Student: How does a binder grip a surface where greasy side chains lie among acids and other polar groups? The site is on butyrate kinase from Mammaliicoccus sciuri, and the binder is an 88-residue minibinder.

Target, possibly a single domain: MNKVVCNIGSNNTEYVLYNGNEKIIDKKLEKRKNYKLDSNQIINEAVNIAYSNGIYSFEIDEIDLVITK

Starting binder: MTPREVRDAMYNYYNGRFQQILRENPGRTDPDIVLKVRVQLAFLVRAVEDFEENGENAPGRDEFLRKLQRLLARIGAKLDRLLEELAN

The predicted pose of the binder on its target:
């Protein structure tokens, strides 16, 4: 089962792709000064990390958003 | 899983996920909960778009897509109403 966890922190975001319990890949992005983080941008990044591993968005079983300060 | 079983699982996930987030966070109006709800809607929109372009071409595909599009419209309308209520 494919899951993407989106960790939204104060200074960066991190997207982690899992297959079952196995971490496949992660990607960290720094927040830009004039950049507003919205739902479309979060989903674009999550879907793109899945695409890079041959997984279409409709093949993602869960996207989970974790927000930390 | 057969193609039909996969499509049924997709529908059940999207149909239930929106309601689950709201039920698990009753009375919360903070920006974090709003963002979580918006992310799930954006995910559904993107999944429907990708499935239209790249999904398995099997019997019942077009009817399944119409069901998902109607579900998306219903969830979007419910989200709009809830956000209006929560903004007050």
């Amino acid at each position: 089962m494919n899951k993407v966890v989106c960790n939204i922190g104060s200074n960066n975001t991190e997207y982690v792709l899992y297959n079952g319990n196995e971490k496949i890949i992660d990607k960290k992005l720094e927040k830009r000064k004039n950049y507003k983080l919205d739902s479309n941008q979060i989903i674009n990044e999550a879907v793109n990390i899945a695409y890079s591993n041959g997984i279409y968005s409709f093949e993602i079983d869960e996207i989970d958003l974790v927000i930390t300060k | 899983m057969t193609p039909r079983e996969v499509r049924d699982a997709m529908y059940n996930y999207y149909n239930g996920r929106f309601q689950q987030i709201l039920r698990e966070n009753p009375g919360r109006t903070d920006p974090d909960i709003v963002l979580k709800v918006r992310v799930q809607l954006a995910f559904l929109v993107r999944a429907v778009e990708d499935f239209e372009e790249n999904g398995e071409n099997a019997p019942g595909r077009d009817e399944f897509l119409r069901k998902l599009q109607r579900l998306l419209a219903r969830i979007g309308a419910k989200l709009d109403r809830l956000l209006e209520e929560l903004a007050n």

Tutor: It has to cover the nonpolar patches while leaving polar groups with partners or water. Every structure and outcome here is computed, and none is measured.

Student: The binder's second helix carries Arg46, which hydrogen-bonds to target Asn44 and Ser57, and Asp50, which bonds to target Tyr51 and Ser57. What does R46G+D50H do?

Tutor: Predicted binding is sharply reduced, and no reliable complex emerges. Lost hydrogen bonds or a helix loosened by glycine could be responsible.

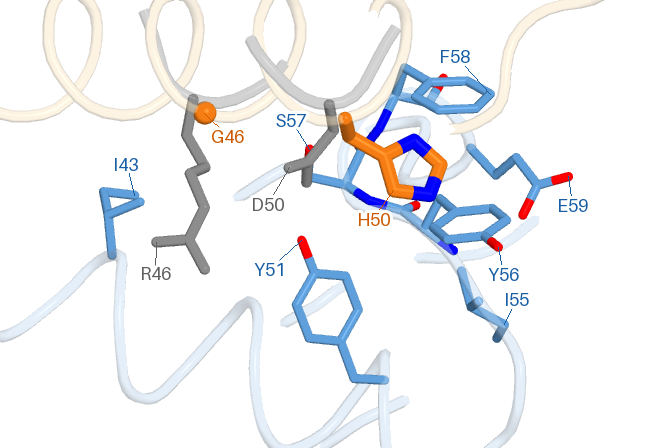
R46G+D50H overlaid on the reference pose near target Tyr51, Ser57 and Phe58, with old side chains gray, new ones orange and target residues blue. The close-ups each come from a single predicted structure, whose polar contacts are dashed; a bond that most other predictions lack is treated as absent in the text.

Student: Ala47, on the same helix, touches target Phe58. What about A47K?

Tutor: It is predicted to bind far worse, with no dependable placement. A long, charged lysine probably fits badly beside that ring.

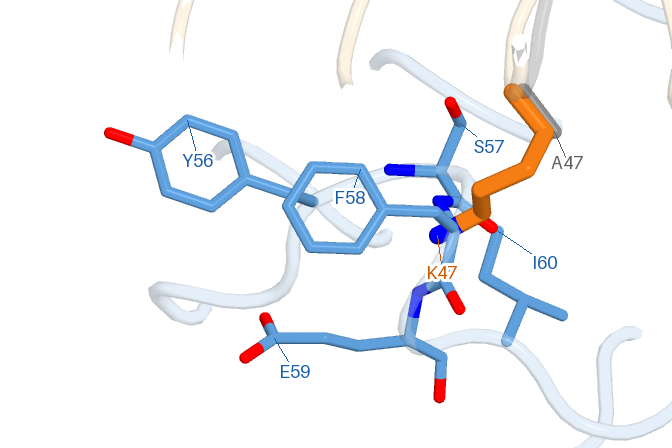
A47K overlaid on the reference pose near target Ser57, Phe58 and Ile60.

Student: R38Q+D50F changes an arginine that only grazes target Ser39, along with the hydrogen-bonding Asp50.

Tutor: This mutant underperforms badly in silico, and its position is uncertain. Phenylalanine cannot make the aspartate's bonds, though the two effects aren't separated.

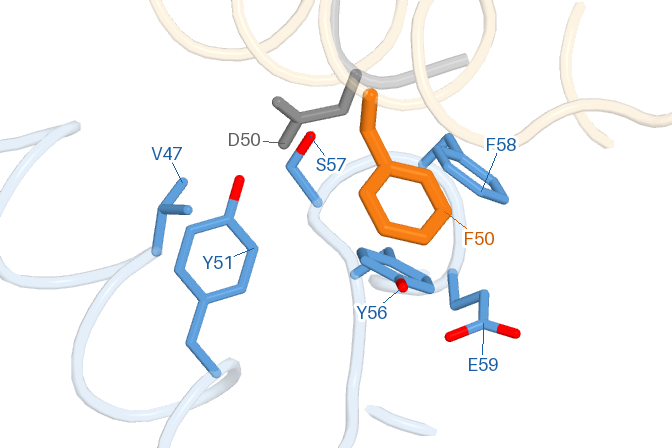
D50F overlaid on the reference pose near target Tyr51, Ser57 and Phe58.

Student: And M10D+D50Y? Met10, in the first helix, leans on target Phe58, as Asp50 also does.

Tutor: The pair is expected to hurt greatly, leaving no trustworthy pose. Either charge near the ring or bulk at position 50 might explain it.

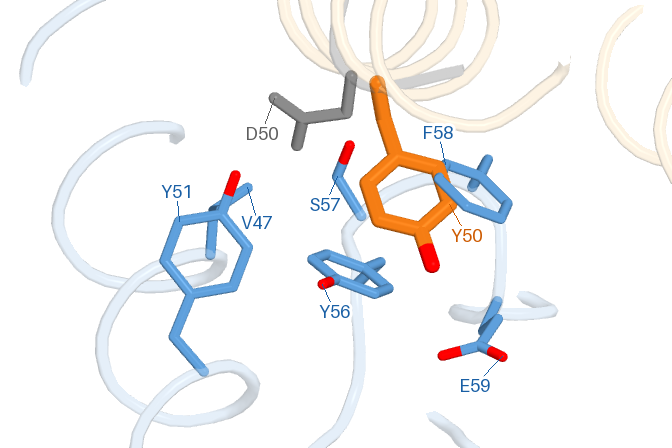
D50Y overlaid on the reference pose near target Tyr51, Ser57 and Phe58.

Student: Ala42, in the second helix, rests against target Ile43. How does A42V fare?

Tutor: Much worse binding is predicted, without a settled complex. Valine's branch may crowd the target helix, and it also favors helices less than alanine does.

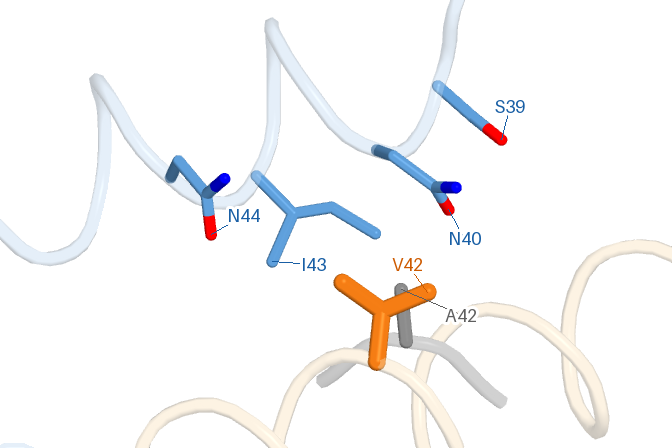
A42V beside target Ser39, Asn40 and Ile43.

Student: A42V+N54F also replaces the second helix's Asn54, which touches target Tyr56 and Phe58.

Tutor: Again predicted binding falls steeply and the placement is unclear. Valine does that alone, so we learn little about the phenylalanine.

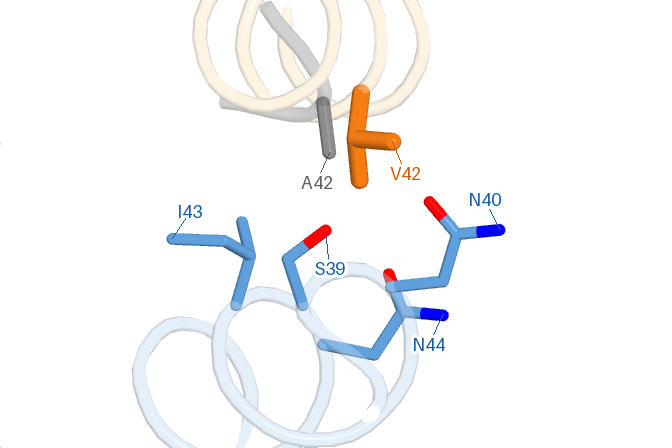
A42V beside target Ser39, Ile43 and Asn44.

Student: V37I+N54Y changes that asparagine and Val37, which has no consistent target contact.

Tutor: Predicted binding is improved, and this mutant becomes the reference. Tyr54 meets target Tyr56 and Phe58, while Ile37 stays off the interface. A broader ring against aromatic neighbors is a plausible reason, but neither substitution is tested alone.

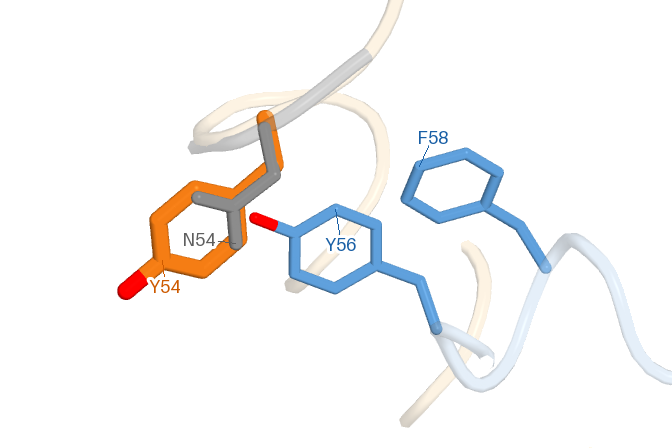
N54Y beside target Tyr56 and Phe58.

Student: Ala42 now touches target Ser39 and Ile43, and Phe64, in the third helix, has no stable target partner. What about A42V+F64Y?

Tutor: It underperforms the reference in silico. Val42 meets target Asn40 and Ile43, and Tyr64 finds no lasting partner. Binder Asp32 gains a salt bridge to target Lys69, and binder Arg38 contacts target Ser39. Valine may be shifting the fit.

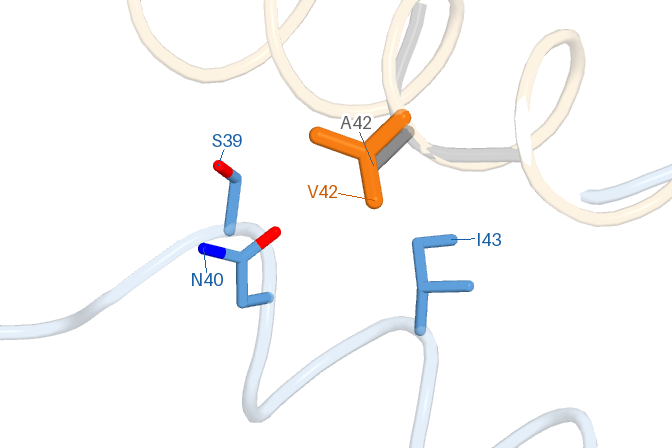
A42V beside target Ser39, Asn40 and Ile43.

Student: A42V+F43Q also replaces the neighboring Phe43, which nestles among target Ile43, Ile60 and Ile63.

Tutor: It is predicted to bind much worse, with no credible pose. Polar glutamine should suit isoleucines poorly, but the valine confounds that reading.

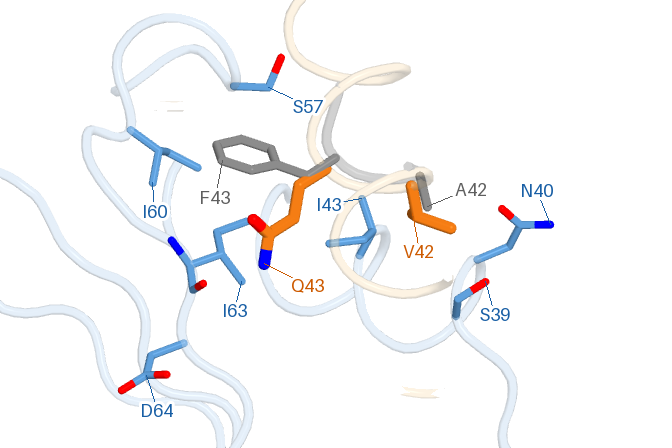
A42V+F43Q overlaid on the reference pose near target Ile43, Ile60 and Ile63.

Student: M10Y+F43W enlarges the binder residues touching target Phe58 and that isoleucine cluster, respectively.

Tutor: Predicted binding is greatly reduced, and the arrangement is unresolved. Either ring might be too large for its space.

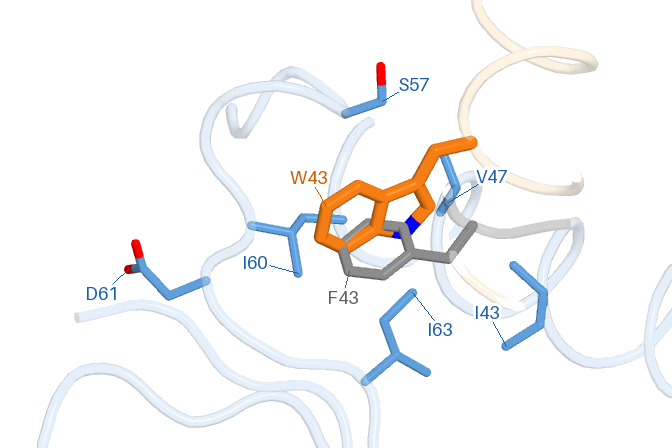
F43W beside target Ile43, Ile60 and Ile63.

Student: What of A42V alone in this reference, next to target Ser39 and Ile43?

Tutor: It is expected to hurt severely here too, with no reliable docking. Seeing this in both backgrounds suggests that position 42 needs a small side chain.

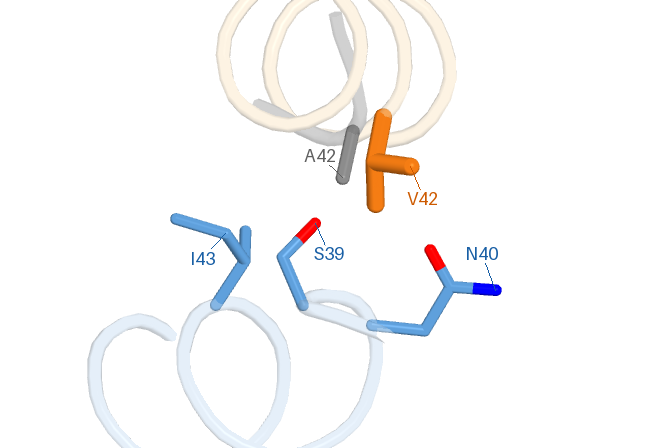
A42V beside target Ser39, Asn40 and Ile43.

Student: And F64Y alone, at the phenylalanine lacking a stable target partner?

Tutor: It strongly outperforms the reference in silico and takes its place. Tyr64 lies against target Tyr56, Phe58 and Glu59. Binder Lys67 and Asp32 form salt bridges with target Glu59 and Lys69, respectively. Meanwhile, binder Met10 and Tyr54 leave target Phe58, and binder Tyr13 leaves target Glu62. The gain seems to reflect a shift that engages the third helix, and the earlier loss with A42V+F64Y points to the valine.

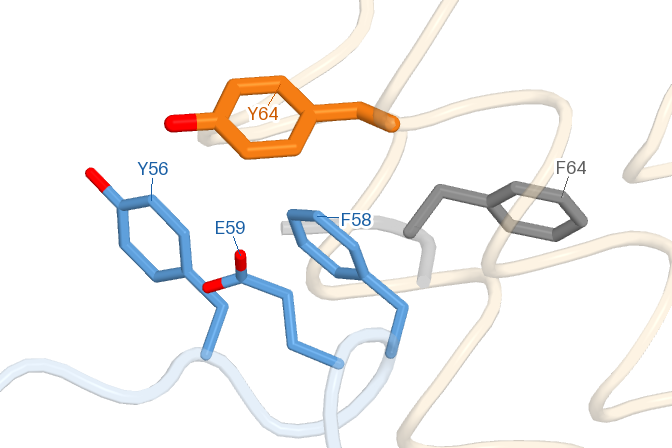
F64Y near target Tyr56, Phe58 and Glu59, with the previous binder overlaid on the new pose.

Student: Lys36, in the second helix, lies along target Leu65 and Ile67. What does K36F do?

Tutor: Predicted binding is essentially unchanged, so lysine stays. Phe36 touches target Asp64 and Leu65. Lysine's hydrocarbon stem may already supply what this strand needs.

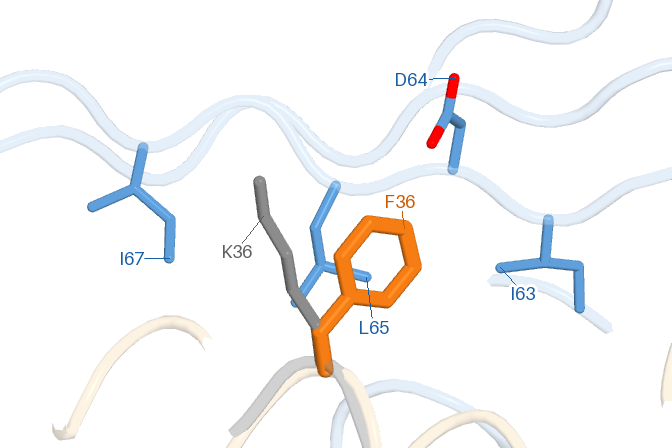
K36F beside target Asp64, Leu65 and Ile67.

Student: Asp50 now hydrogen-bonds to target Ser57 and touches target Phe58. What about D50Y alone?

Tutor: The mutant is predicted to bind far worse, and no convincing complex forms. This isolates position 50, where a compact hydrogen-bond acceptor appears to matter. That also fits the mutants carrying histidine or phenylalanine there.

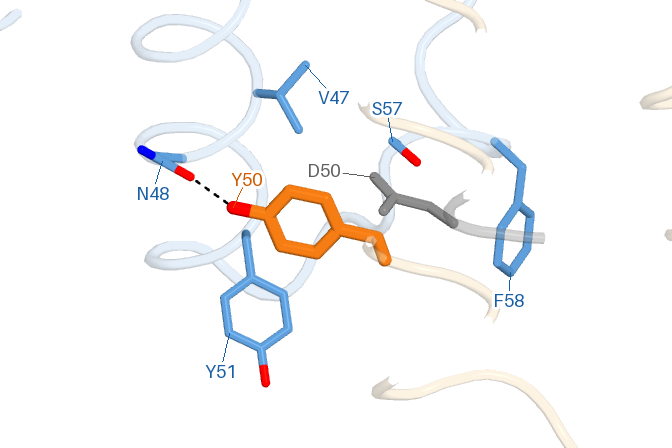
D50Y beside target Tyr51, Ser57 and Phe58.

Student: Y64M replaces the tyrosine lying against target Tyr56, Phe58 and Glu59.

Tutor: It performs about equally in silico, and tyrosine is kept. Met64 reaches target Tyr56 and Phe58 but not Glu59, so neither ring nor hydroxyl seems essential. The contacts don't explain why phenylalanine does worse than both.

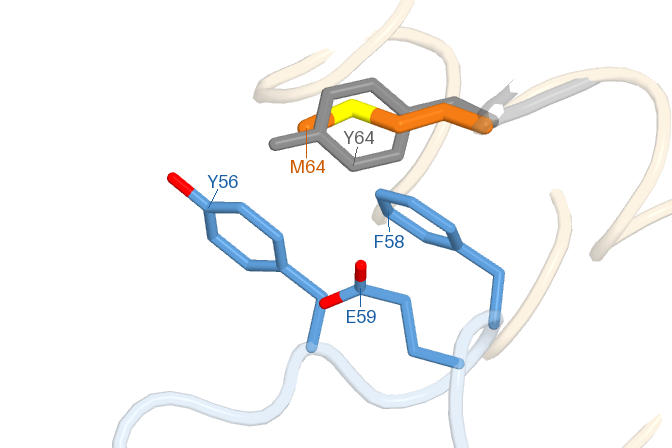
Y64M beside target Tyr56, Phe58 and Glu59.

Student: Arg74, in the third helix, forms a salt bridge with target Asp61. How does R74K compare?

Tutor: Predicted binding drops steeply despite the retained charge. Lys74 makes no persistent target contact. Binder Lys67 and Leu68 lose their packing with target Glu59 and Phe58, and binder Lys78 loses its bond to the target Ile63 backbone. Arginine's reach and broad guanidinium group may hold this helix in place.

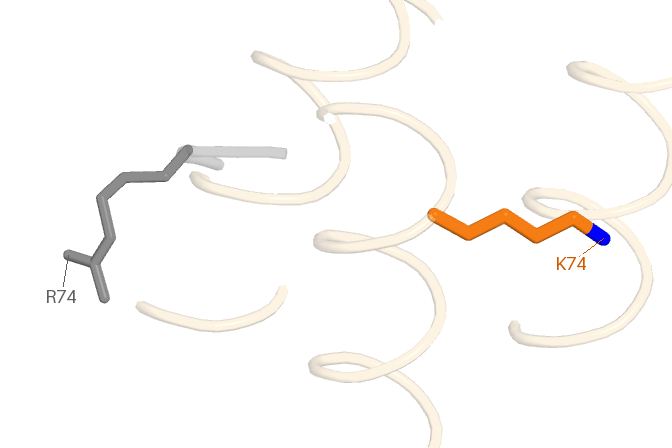
R74K, with the previous binder overlaid on the new pose and no target residue near enough to draw.

Student: And A47S, at the alanine touching target Phe58?

Tutor: It is expected neither to help nor to hurt appreciably, so alanine remains. Ser47 keeps the contact. Given the lysine result, small size probably matters more here than being strictly nonpolar.

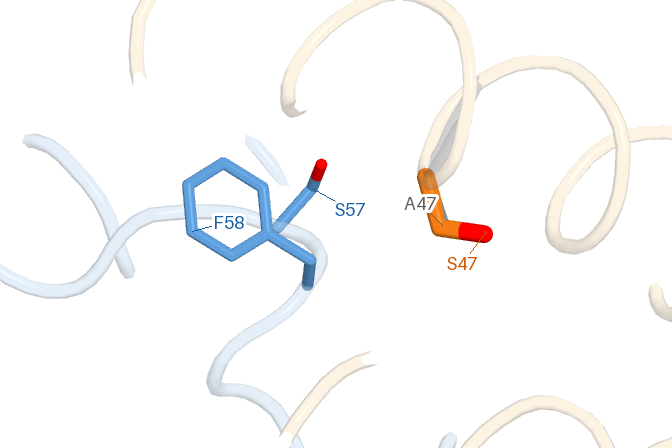
A47S beside target Ser57 and Phe58.

Student: Which design comes out best?

Tutor: The one carrying V37I+N54Y+F64Y, which has a confidently modelled interface and is predicted to bind far better than the start.

Its sequence: MTPREVRDAMYNYYNGRFQQILRENPGRTDPDIVLKIRVQLAFLVRAVEDFEEYGENAPGRDEYLRKLQRLLARIGAKLDRLLEELAN

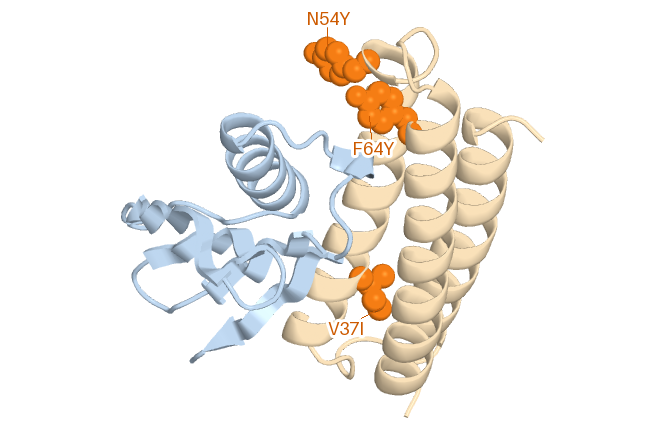
The final complex, with the target pale blue, the binder pale orange and the substituted side chains as orange spheres.

Student: So what does this target want from a binder?

Tutor: The predictions favor a nonpolar center with well-placed polar partners around it. Binder Leu35, Val39 and Phe43 cover the target's isoleucines and Leu65, while binder Phe51, Leu68 and Leu71 gather around target Phe58. Tyrosine or methionine suits binder position 64, and tyrosine at 54, favored together with Ile37, meets target Tyr56.

Among polar groups, they favor binder Asp50 bonding to target Ser57 and binder Arg74 pairing with target Asp61. Binder Gln40 and Arg46 add hydrogen bonds, and Asp32, Lys67 and Lys78 add salt bridges, though their individual worth is untested. Positions 42 and 47 do best small, while 36 accepts lysine or phenylalanine. The predictions argue against valine at 42, lysine at 47 or 74, and a bulky ring at 50.